# Substitutions in a nanobody against an enterobacterial lipoprotein

Our target is a lipoprotein from Enterobacteriaceae.

Target sequence: MSKLPFFIFLLFLTGCPGKGREGEASGIRQSIYIDRNYVCFTVDKKRILSRFILSTNGKHYKELLKGDFLHLSYPGTCFTVNLDRGIVYGTSYTIDNNNYYYTFIIDHEGNVVDLGEK

Starting nanobody, numbered sequentially along its chain: QVKLEESGGGSVQTGGSLRLTCAASGRTSSILEMGWFRQAPGKEREFVSGISWDGRSTGYADSVKGRFTISRDNAKNTVDLQMNSLKPEDTAIYYCAASRVWVSGLSFGQILYWGQGTQVTVSS

A model of the two together, with the target as the first chain:
């Protein structure tokens, strides 16, 4: 008389990792490093940047940084770019196959102000 | 993978002209900037000229402004460097370069592909 032990695995499916239908809309909001005209999409040398775009956000859309199909690690994830005060900027980027976005403005004192979802 | 093939190098007297061509093949749709660098004997490789994928942004090293003109042909996937008023100090190996990164103000941030180089010799 053979008995097969039954292992019951508790599978709690909390939240679907999901098949995002709107890639950027399903991305994670994450700030980037900004110091004057120097920006870094990551400063972690173990992370790989594969795509980015940084642009103005408004009626005069202008791209300032663009890259795709990349395999960059810090410090190659950093760029010198001219950023003006009082201009709203948006960025979208991919690190380790995860999509991220960030929106910000540089105030009149040169501080980076997060423009989040609100 | 992208392959870059240069042509048009050679020897010319001071004041002469040459036209270099770089042909890109392979996965070229992600190339955002193409251009030229040069290396003279005993010197470091230096930027000469660059052009954006849409042709709207061009850049030149100060030493070649007014004498060299970069242009592109979208139909042929080529980038040309017209070199006029050549001087002995322009003697170098000229390399085509391409990048999948573009920065406003036009400068190579990351160079991902290099050609084999073509010799330009300007005699006095």
């Amino acid at each position: 008389m053979s008995k097969l032990p039954f292992f019951i695995f508790l599978l709690f499916l909390t939240g679907c990792p999901g098949k995002g239908r709107e890639g950027e809309a399903s991305g994670i909001r994450q700030s980037i490093y900004i110091d004057r005209n120097y920006v870094c999409f990551t400063v972690d040398k173990k992370r790989i940047l594969s795509r980015f775009i940084l642009s103005t956000n408004g009626k005069h859309y202008k791209e300032l940084l663009k890259g795709d199909f990349l395999h960059l690690s810090y410090p190659g994830t950093c760029f010198t770019v001219n950023l003006d005060r009082g201009i709203v900027y948006g960025t979208s980027y991919t690190i380790d196959n995860n999509n991220y976005y960030y929106t910000f403005i540089i105030d009149h004192e040169g501080n980076v102000v997060d423009l989040g979802e609100k | 993978q992208v392959k870059l093939e240069e042509s048009g190098g050679g020897s010319v007297q001071t004041g002469g002209s040459l036209r270099l061509t770089c042909a890109a093949s392979g996965r070229t749709s992600s190339i955002l900037e193409m251009g030229w660098f040069r290396q003279a004997p005993g010197k470091e490789r230096e930027f000469v000229s660059g052009i954006s994928w849409d042709g709207r942004s061009t850049g030149y090293a100060d030493s070649v402004k007014g004498r060299f003109t970069i242009s592109r042909d979208n139909a042929k996937n080529t980038v040309d460097l017209q070199m006029n008023s050549l001087k002995p100090e322009d003697t170098a190996i000229y390399y085509c370069a391409a990048s999948r990164v573009w920065v406003s103000g036009l400068s190579f941030g990351q160079i991902l592909y290099w050609g084999q180089g073509t010799q330009v010799t300007v005699s006095s």

Every structure and binding effect we discuss comes from computation rather than experiment.

## S29A and L32Q

Our first mutant, S29A with L32Q in CDR1, is predicted to be strongly deleterious. In the starting nanobody, Ser29 has no steady partner, while Leu32 rests against the target's Lys66. The mutant cannot be placed reliably on the target, so the starting design remains our incumbent, the best so far.

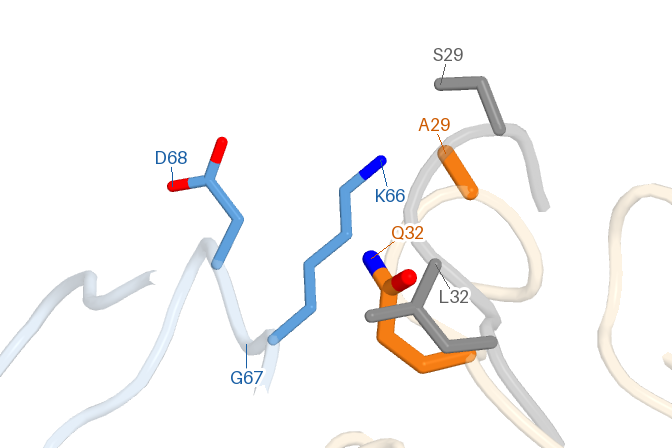
L32Q and S29A are shown with target Lys66, Gly67 and Asp68, with old side chains gray, new ones orange and target residues blue. Here and below, any dashes link polar atoms that lie close in one sampled model; the text goes by what most predictions agree on, which may be fewer bonds.

## R27H, L32Q and E33Q

Combining R27H, L32Q and E33Q is computed to be highly unfavorable, and the binding arrangement is again uncertain. Neither Arg27 nor Glu33 of the nanobody holds a steady contact beforehand. The shared L32Q is a suspect, but neither mutant tests it alone.

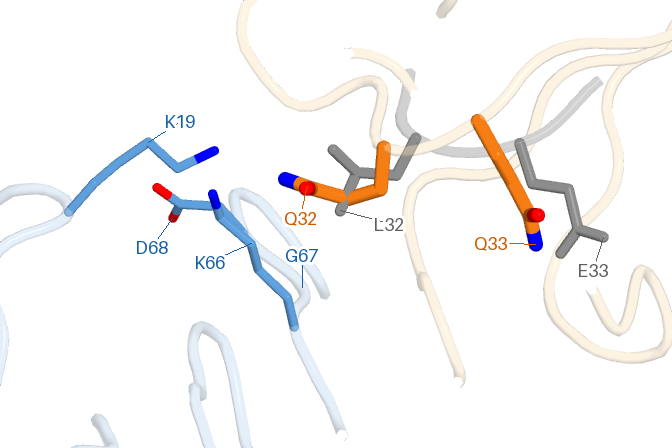
L32Q and E33Q appear with target Lys66, Gly67 and Asp68.

## W53Y and Q110S

The mutant carrying W53Y and Q110S underperforms in silico. In the incumbent, CDR2's Trp53 only grazes target Glu63 and Lys66, while CDR3's Gln110 lies against target Leu72. Serine may be too short to reach, but we have no dependable model to check.

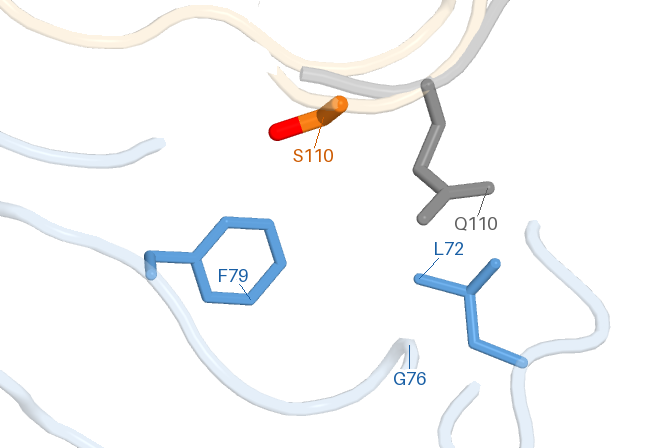
Q110S is drawn with target Leu72, Gly76 and Phe79.

## S30T, L32Y, V101K and S104Q

Together, S30T, L32Y, V101K and S104Q are predicted to be severely deleterious. All replace contact residues: Ser30 meets target Phe69, Leu32 meets target Lys66, and Ser104 pairs its backbone with target Leu64. Val101 nestles against the target's Phe52, Leu70 and Phe79, and a charge in that greasy patch could explain why no clear complex emerges.

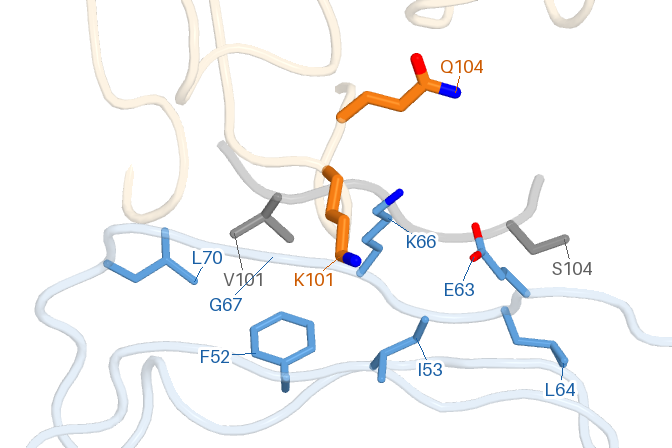
V101K and S104Q are overlaid on the earlier design's pose, with target Phe52, Leu64 and Leu70.

## L32G, V103R and S104N

With L32G, V103R and S104N, the nanobody badly underperforms in silico, and its placement is unresolved. Glycine removes the side chain that touches target Lys66, arginine puts a charge where Val103 meets target Leu65, and asparagine alters the residue paired with target Leu64. Any of these could contribute.

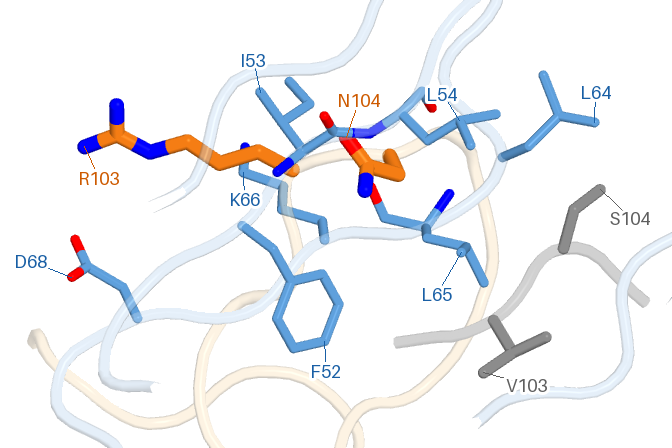
S104N and V103R are superimposed on the earlier design's pose, with target Leu64, Leu65 and Lys66.

## W102Y and S104E

The CDR3 pair W102Y and S104E is computed to be favorable and becomes the incumbent. Trp102 lies against target Glu63 and Leu64; its replacement, tyrosine, lies against Leu64 and Lys66. Both positions keep their backbone hydrogen bonds, 102 to target Lys66 and 104 to target Leu64, along the edge of a strand.

Glu104 also reaches the target's Lys62 and forms a salt bridge. That charge pairing plausibly helps, although we cannot separate it from the tyrosine's effect. The gain comes despite Arg100 losing its backbone bond to target Asp68.

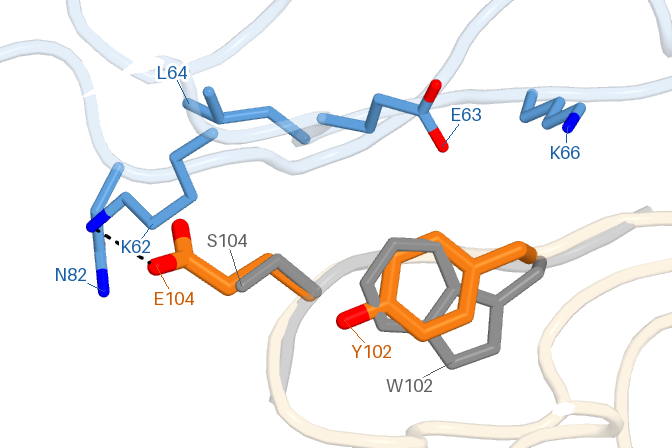
W102Y and S104E are shown with target Lys62, Glu63, Leu64 and Lys66.

## V101L and Y102L

Placing leucines side by side, V101L and Y102L, is predicted to be highly deleterious and yields no trustworthy structure. Hydrophobicity alone seems insufficient. Leucine may fit poorly where valine meets target Phe52, Leu70 and Phe79, or may replace the ring against target Leu64 and Lys66 inadequately.

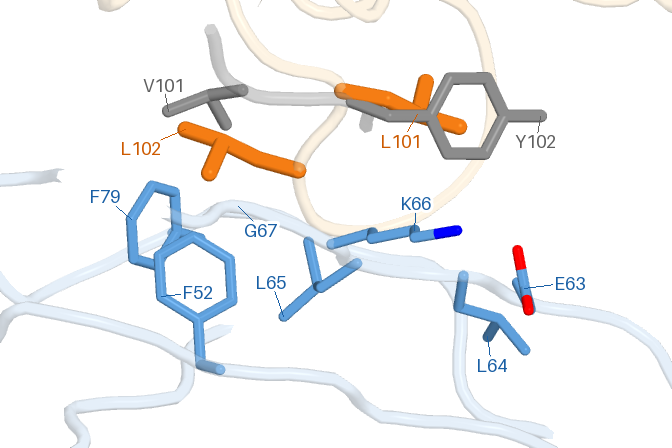
V101L and Y102L are laid onto the earlier design's pose, with target Phe52, Leu64, Lys66 and Phe79.

## S29A, L32Q, R100G and I111L

The mutant with S29A, L32Q, R100G and I111L outperforms the incumbent in silico and replaces it. Ala29 now touches target Phe69, and Gln32 covers target Gly67 as well as Lys66. Leu111 reaches target Leu70 and Leu72, a hydrophobic match that isoleucine does not steadily make.

Gly100 barely brushes the target, giving up arginine's contact with Leu70 and hydrogen bond to the Phe69 backbone. Elsewhere, Gln110 bonds to the target's Cys78 backbone and Tyr102 touches target Glu63, though Val101 leaves target Leu70 and the nanobody's Asp54 comes near the like-charged Glu63.

Notice that S29A and L32Q are exactly our first mutant. Their effect appears to depend on context; perhaps removing the bulky arginine lets CDR1 settle.

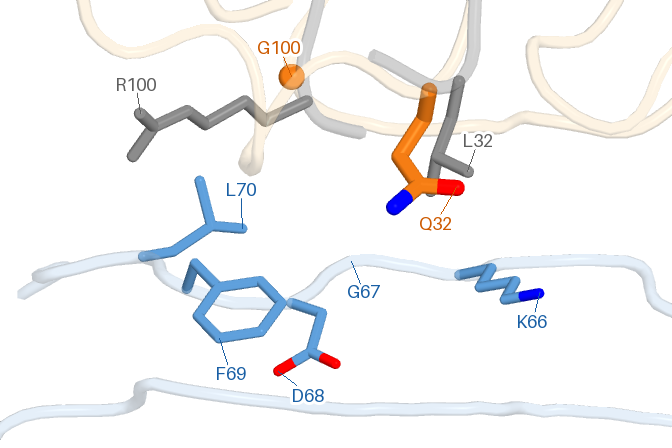
R100G and L32Q appear with target Lys66, Gly67, Phe69 and Leu70.

## S30D, R56K, Y102Q and L111M

A large unfavorable effect is computed for S30D, R56K, Y102Q and L111M, with no reliable docking. This mutant puts a charge beside target Phe69, alters Arg56's salt bridge partner role with target Glu63, removes the ring against target Glu63 and Lys66, and changes the residue on target Leu70 and Leu72. We cannot apportion the loss.

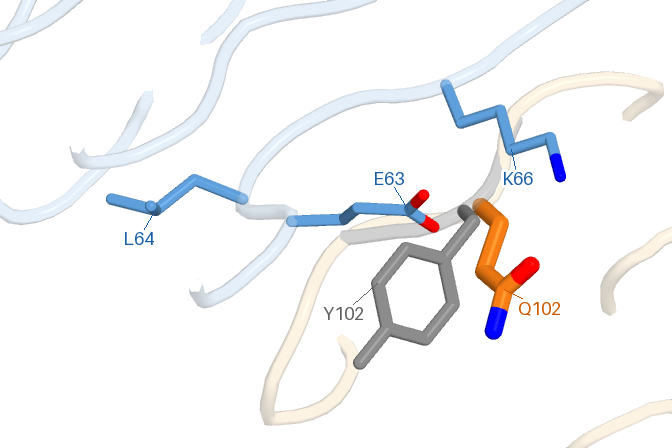
Y102Q is drawn with target Glu63, Leu64 and Lys66.

## S30Y and V101S

S30Y with V101S falls far short of the incumbent in silico, and its position is uncertain. Tyrosine may crowd target Phe69, while serine offers target Phe52 and Phe79 less nonpolar surface than valine does.

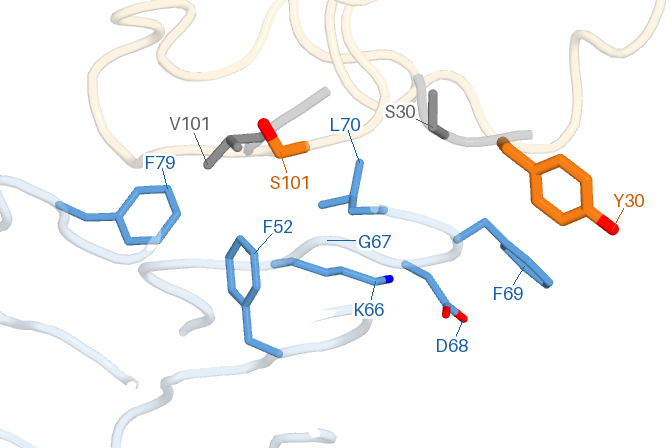
V101S and S30Y are shown with target Phe52, Phe69 and Phe79.

## S30G, D54Q, Y102P and V103D

The combination of S30G, D54Q, Y102P and V103D is predicted to be strongly deleterious, leaving no convincing complex. Proline lacks the backbone NH used in strand pairing, which may disrupt the bond to target Lys66. Aspartate brings charge to target Leu65, and glycine trims the contact with target Phe69. Any benefit from neutralizing Asp54 near target Glu63 is hidden.

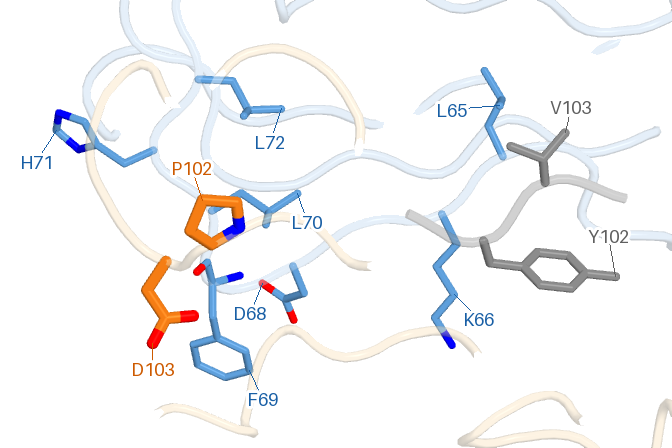
Y102P and V103D are overlaid on the earlier design's pose, with target Leu65 and Lys66.

## S30N, Q32P and E104S

S30N, Q32P and E104S together are computed to be very unfavorable, and the geometry is undetermined. Serine cannot form the salt bridge to target Lys62. However, asparagine also adds bulk beside target Phe69, and proline may distort CDR1 near target Lys66 and Gly67.

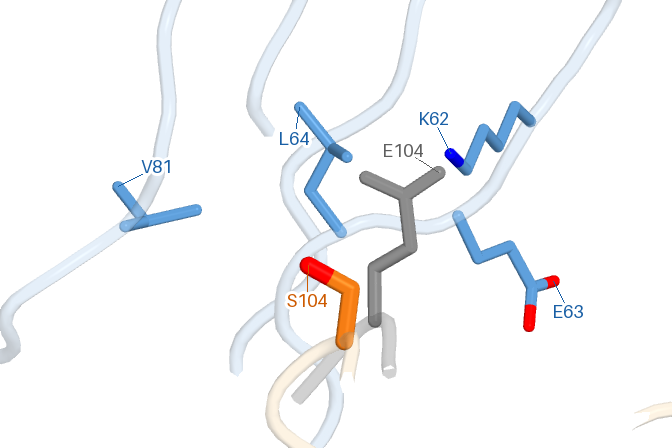
E104S appears with target Lys62, Glu63 and Leu64.

## S30I and V103Y

The S30I and V103Y mutant underperforms in silico by a wide margin. Ile30 keeps target Phe69 and adds Leu70, and Tyr103 still meets target Leu65, but Gln110 loses its bond to the target's Cys78 backbone. The larger side chains may shift the fit, though these contacts hardly explain so large a drop.

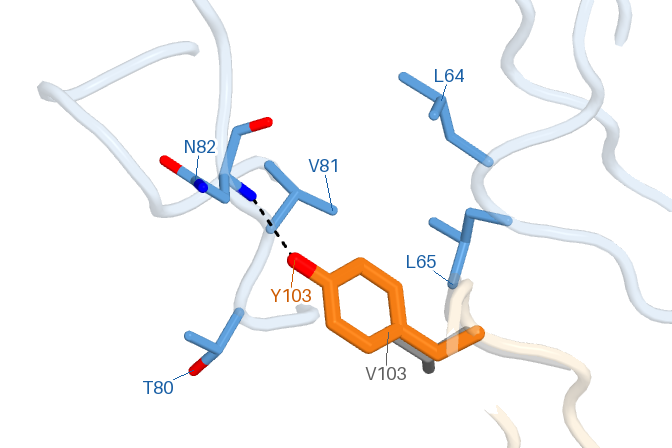
V103Y is drawn with target Leu64, Leu65 and Thr80.

## R27H, E33Q and V103M

R27H, E33Q and V103M are jointly predicted to be beneficial, giving a new incumbent. His27 hydrogen bonds to the target's Phe69 backbone, where arginine has no steady contact, while position 33 still has no regular partner. Met103 keeps valine's contact with target Leu65, and its flexible, nonpolar chain may suit that surface.

Gln110 gains a bond to the target's Thr80 backbone, Leu111 trades target Leu70 for Phe79, and Asp54 is no longer close to target Glu63. R27H and E33Q also belong to our second mutant, so again the surrounding sequence seems to matter.

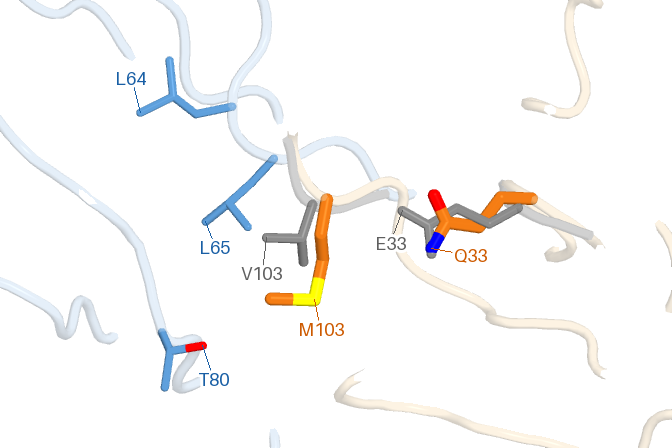
V103M and E33Q are shown with target Leu64, Leu65 and Thr80.

## A29S, G100S and Q110P

For A29S, G100S and Q110P, the computed effect is sharply unfavorable. Ser29 still touches target Phe69, and Ser100 remains marginal. Pro110 stays against target Phe79 but loses glutamine's hydrogen bonds to the Cys78 and Thr80 backbones, a likely cost. Leu111 also slips from target Phe79 back to Leu70.

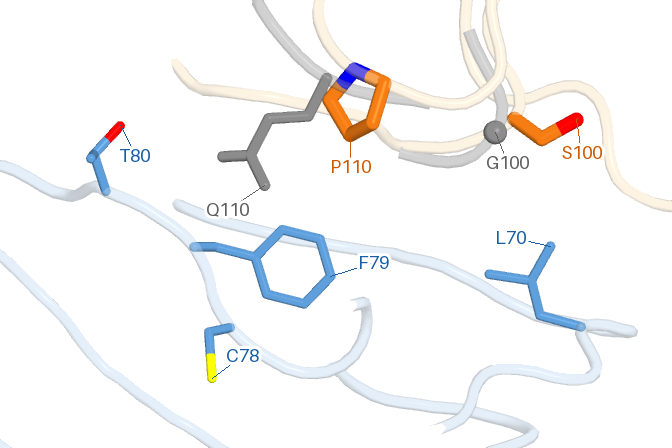
Q110P and G100S appear with target Leu70, Cys78, Phe79 and Thr80.

## What the predictions favor

The best design carries R27H, S29A, L32Q, E33Q, R100G, W102Y, V103M, S104E, Q110 unchanged, and I111L. It far outperforms the starting nanobody in silico, with a confidently modelled interface.

Final sequence: QVKLEESGGGSVQTGGSLRLTCAASGHTASIQQMGWFRQAPGKEREFVSGISWDGRSTGYADSVKGRFTISRDNAKNTVDLQMNSLKPEDTAIYYCAASGVYMEGLSFGQLLYWGQGTQVTVSS

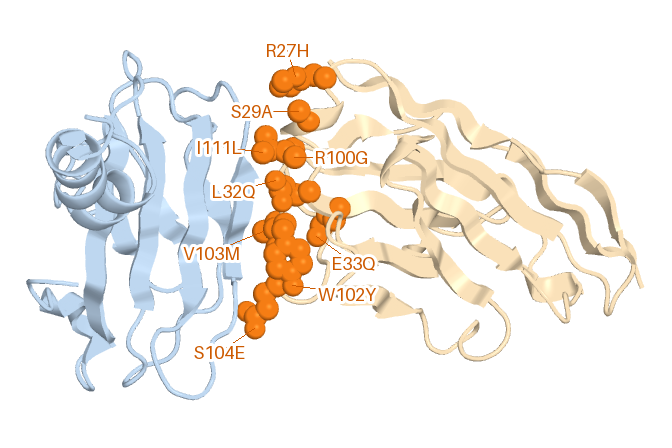
The final complex shows the target in pale blue and the nanobody in pale orange, with side chains that differ from the start as orange spheres.

Because substitutions always come in groups, these preferences are inferences. The predictions favor a CDR3 that pairs backbones with target Lys66 and Leu64, using an aromatic residue at 102 and a glutamate at 104 that reaches target Lys62. They favor nonpolar side chains on the hydrophobic surface: Val101 on target Phe52 and Phe79, Met103 on target Leu65, and Leu111 on target Leu72 and Phe79. Gln110 supplies hydrogen bonds to the target's Cys78 and Thr80 backbones.

In CDR1, they favor His27 and the small Ala29 and Ser30 around target Phe69, with Gln32 on target Lys66 and Gly67, accompanied by glycine at 100 in CDR3. They discourage replacing Ser30 or Val101, putting a charge or tyrosine at 103, removing the ring at 102, and placing proline at 32, 102 or 110.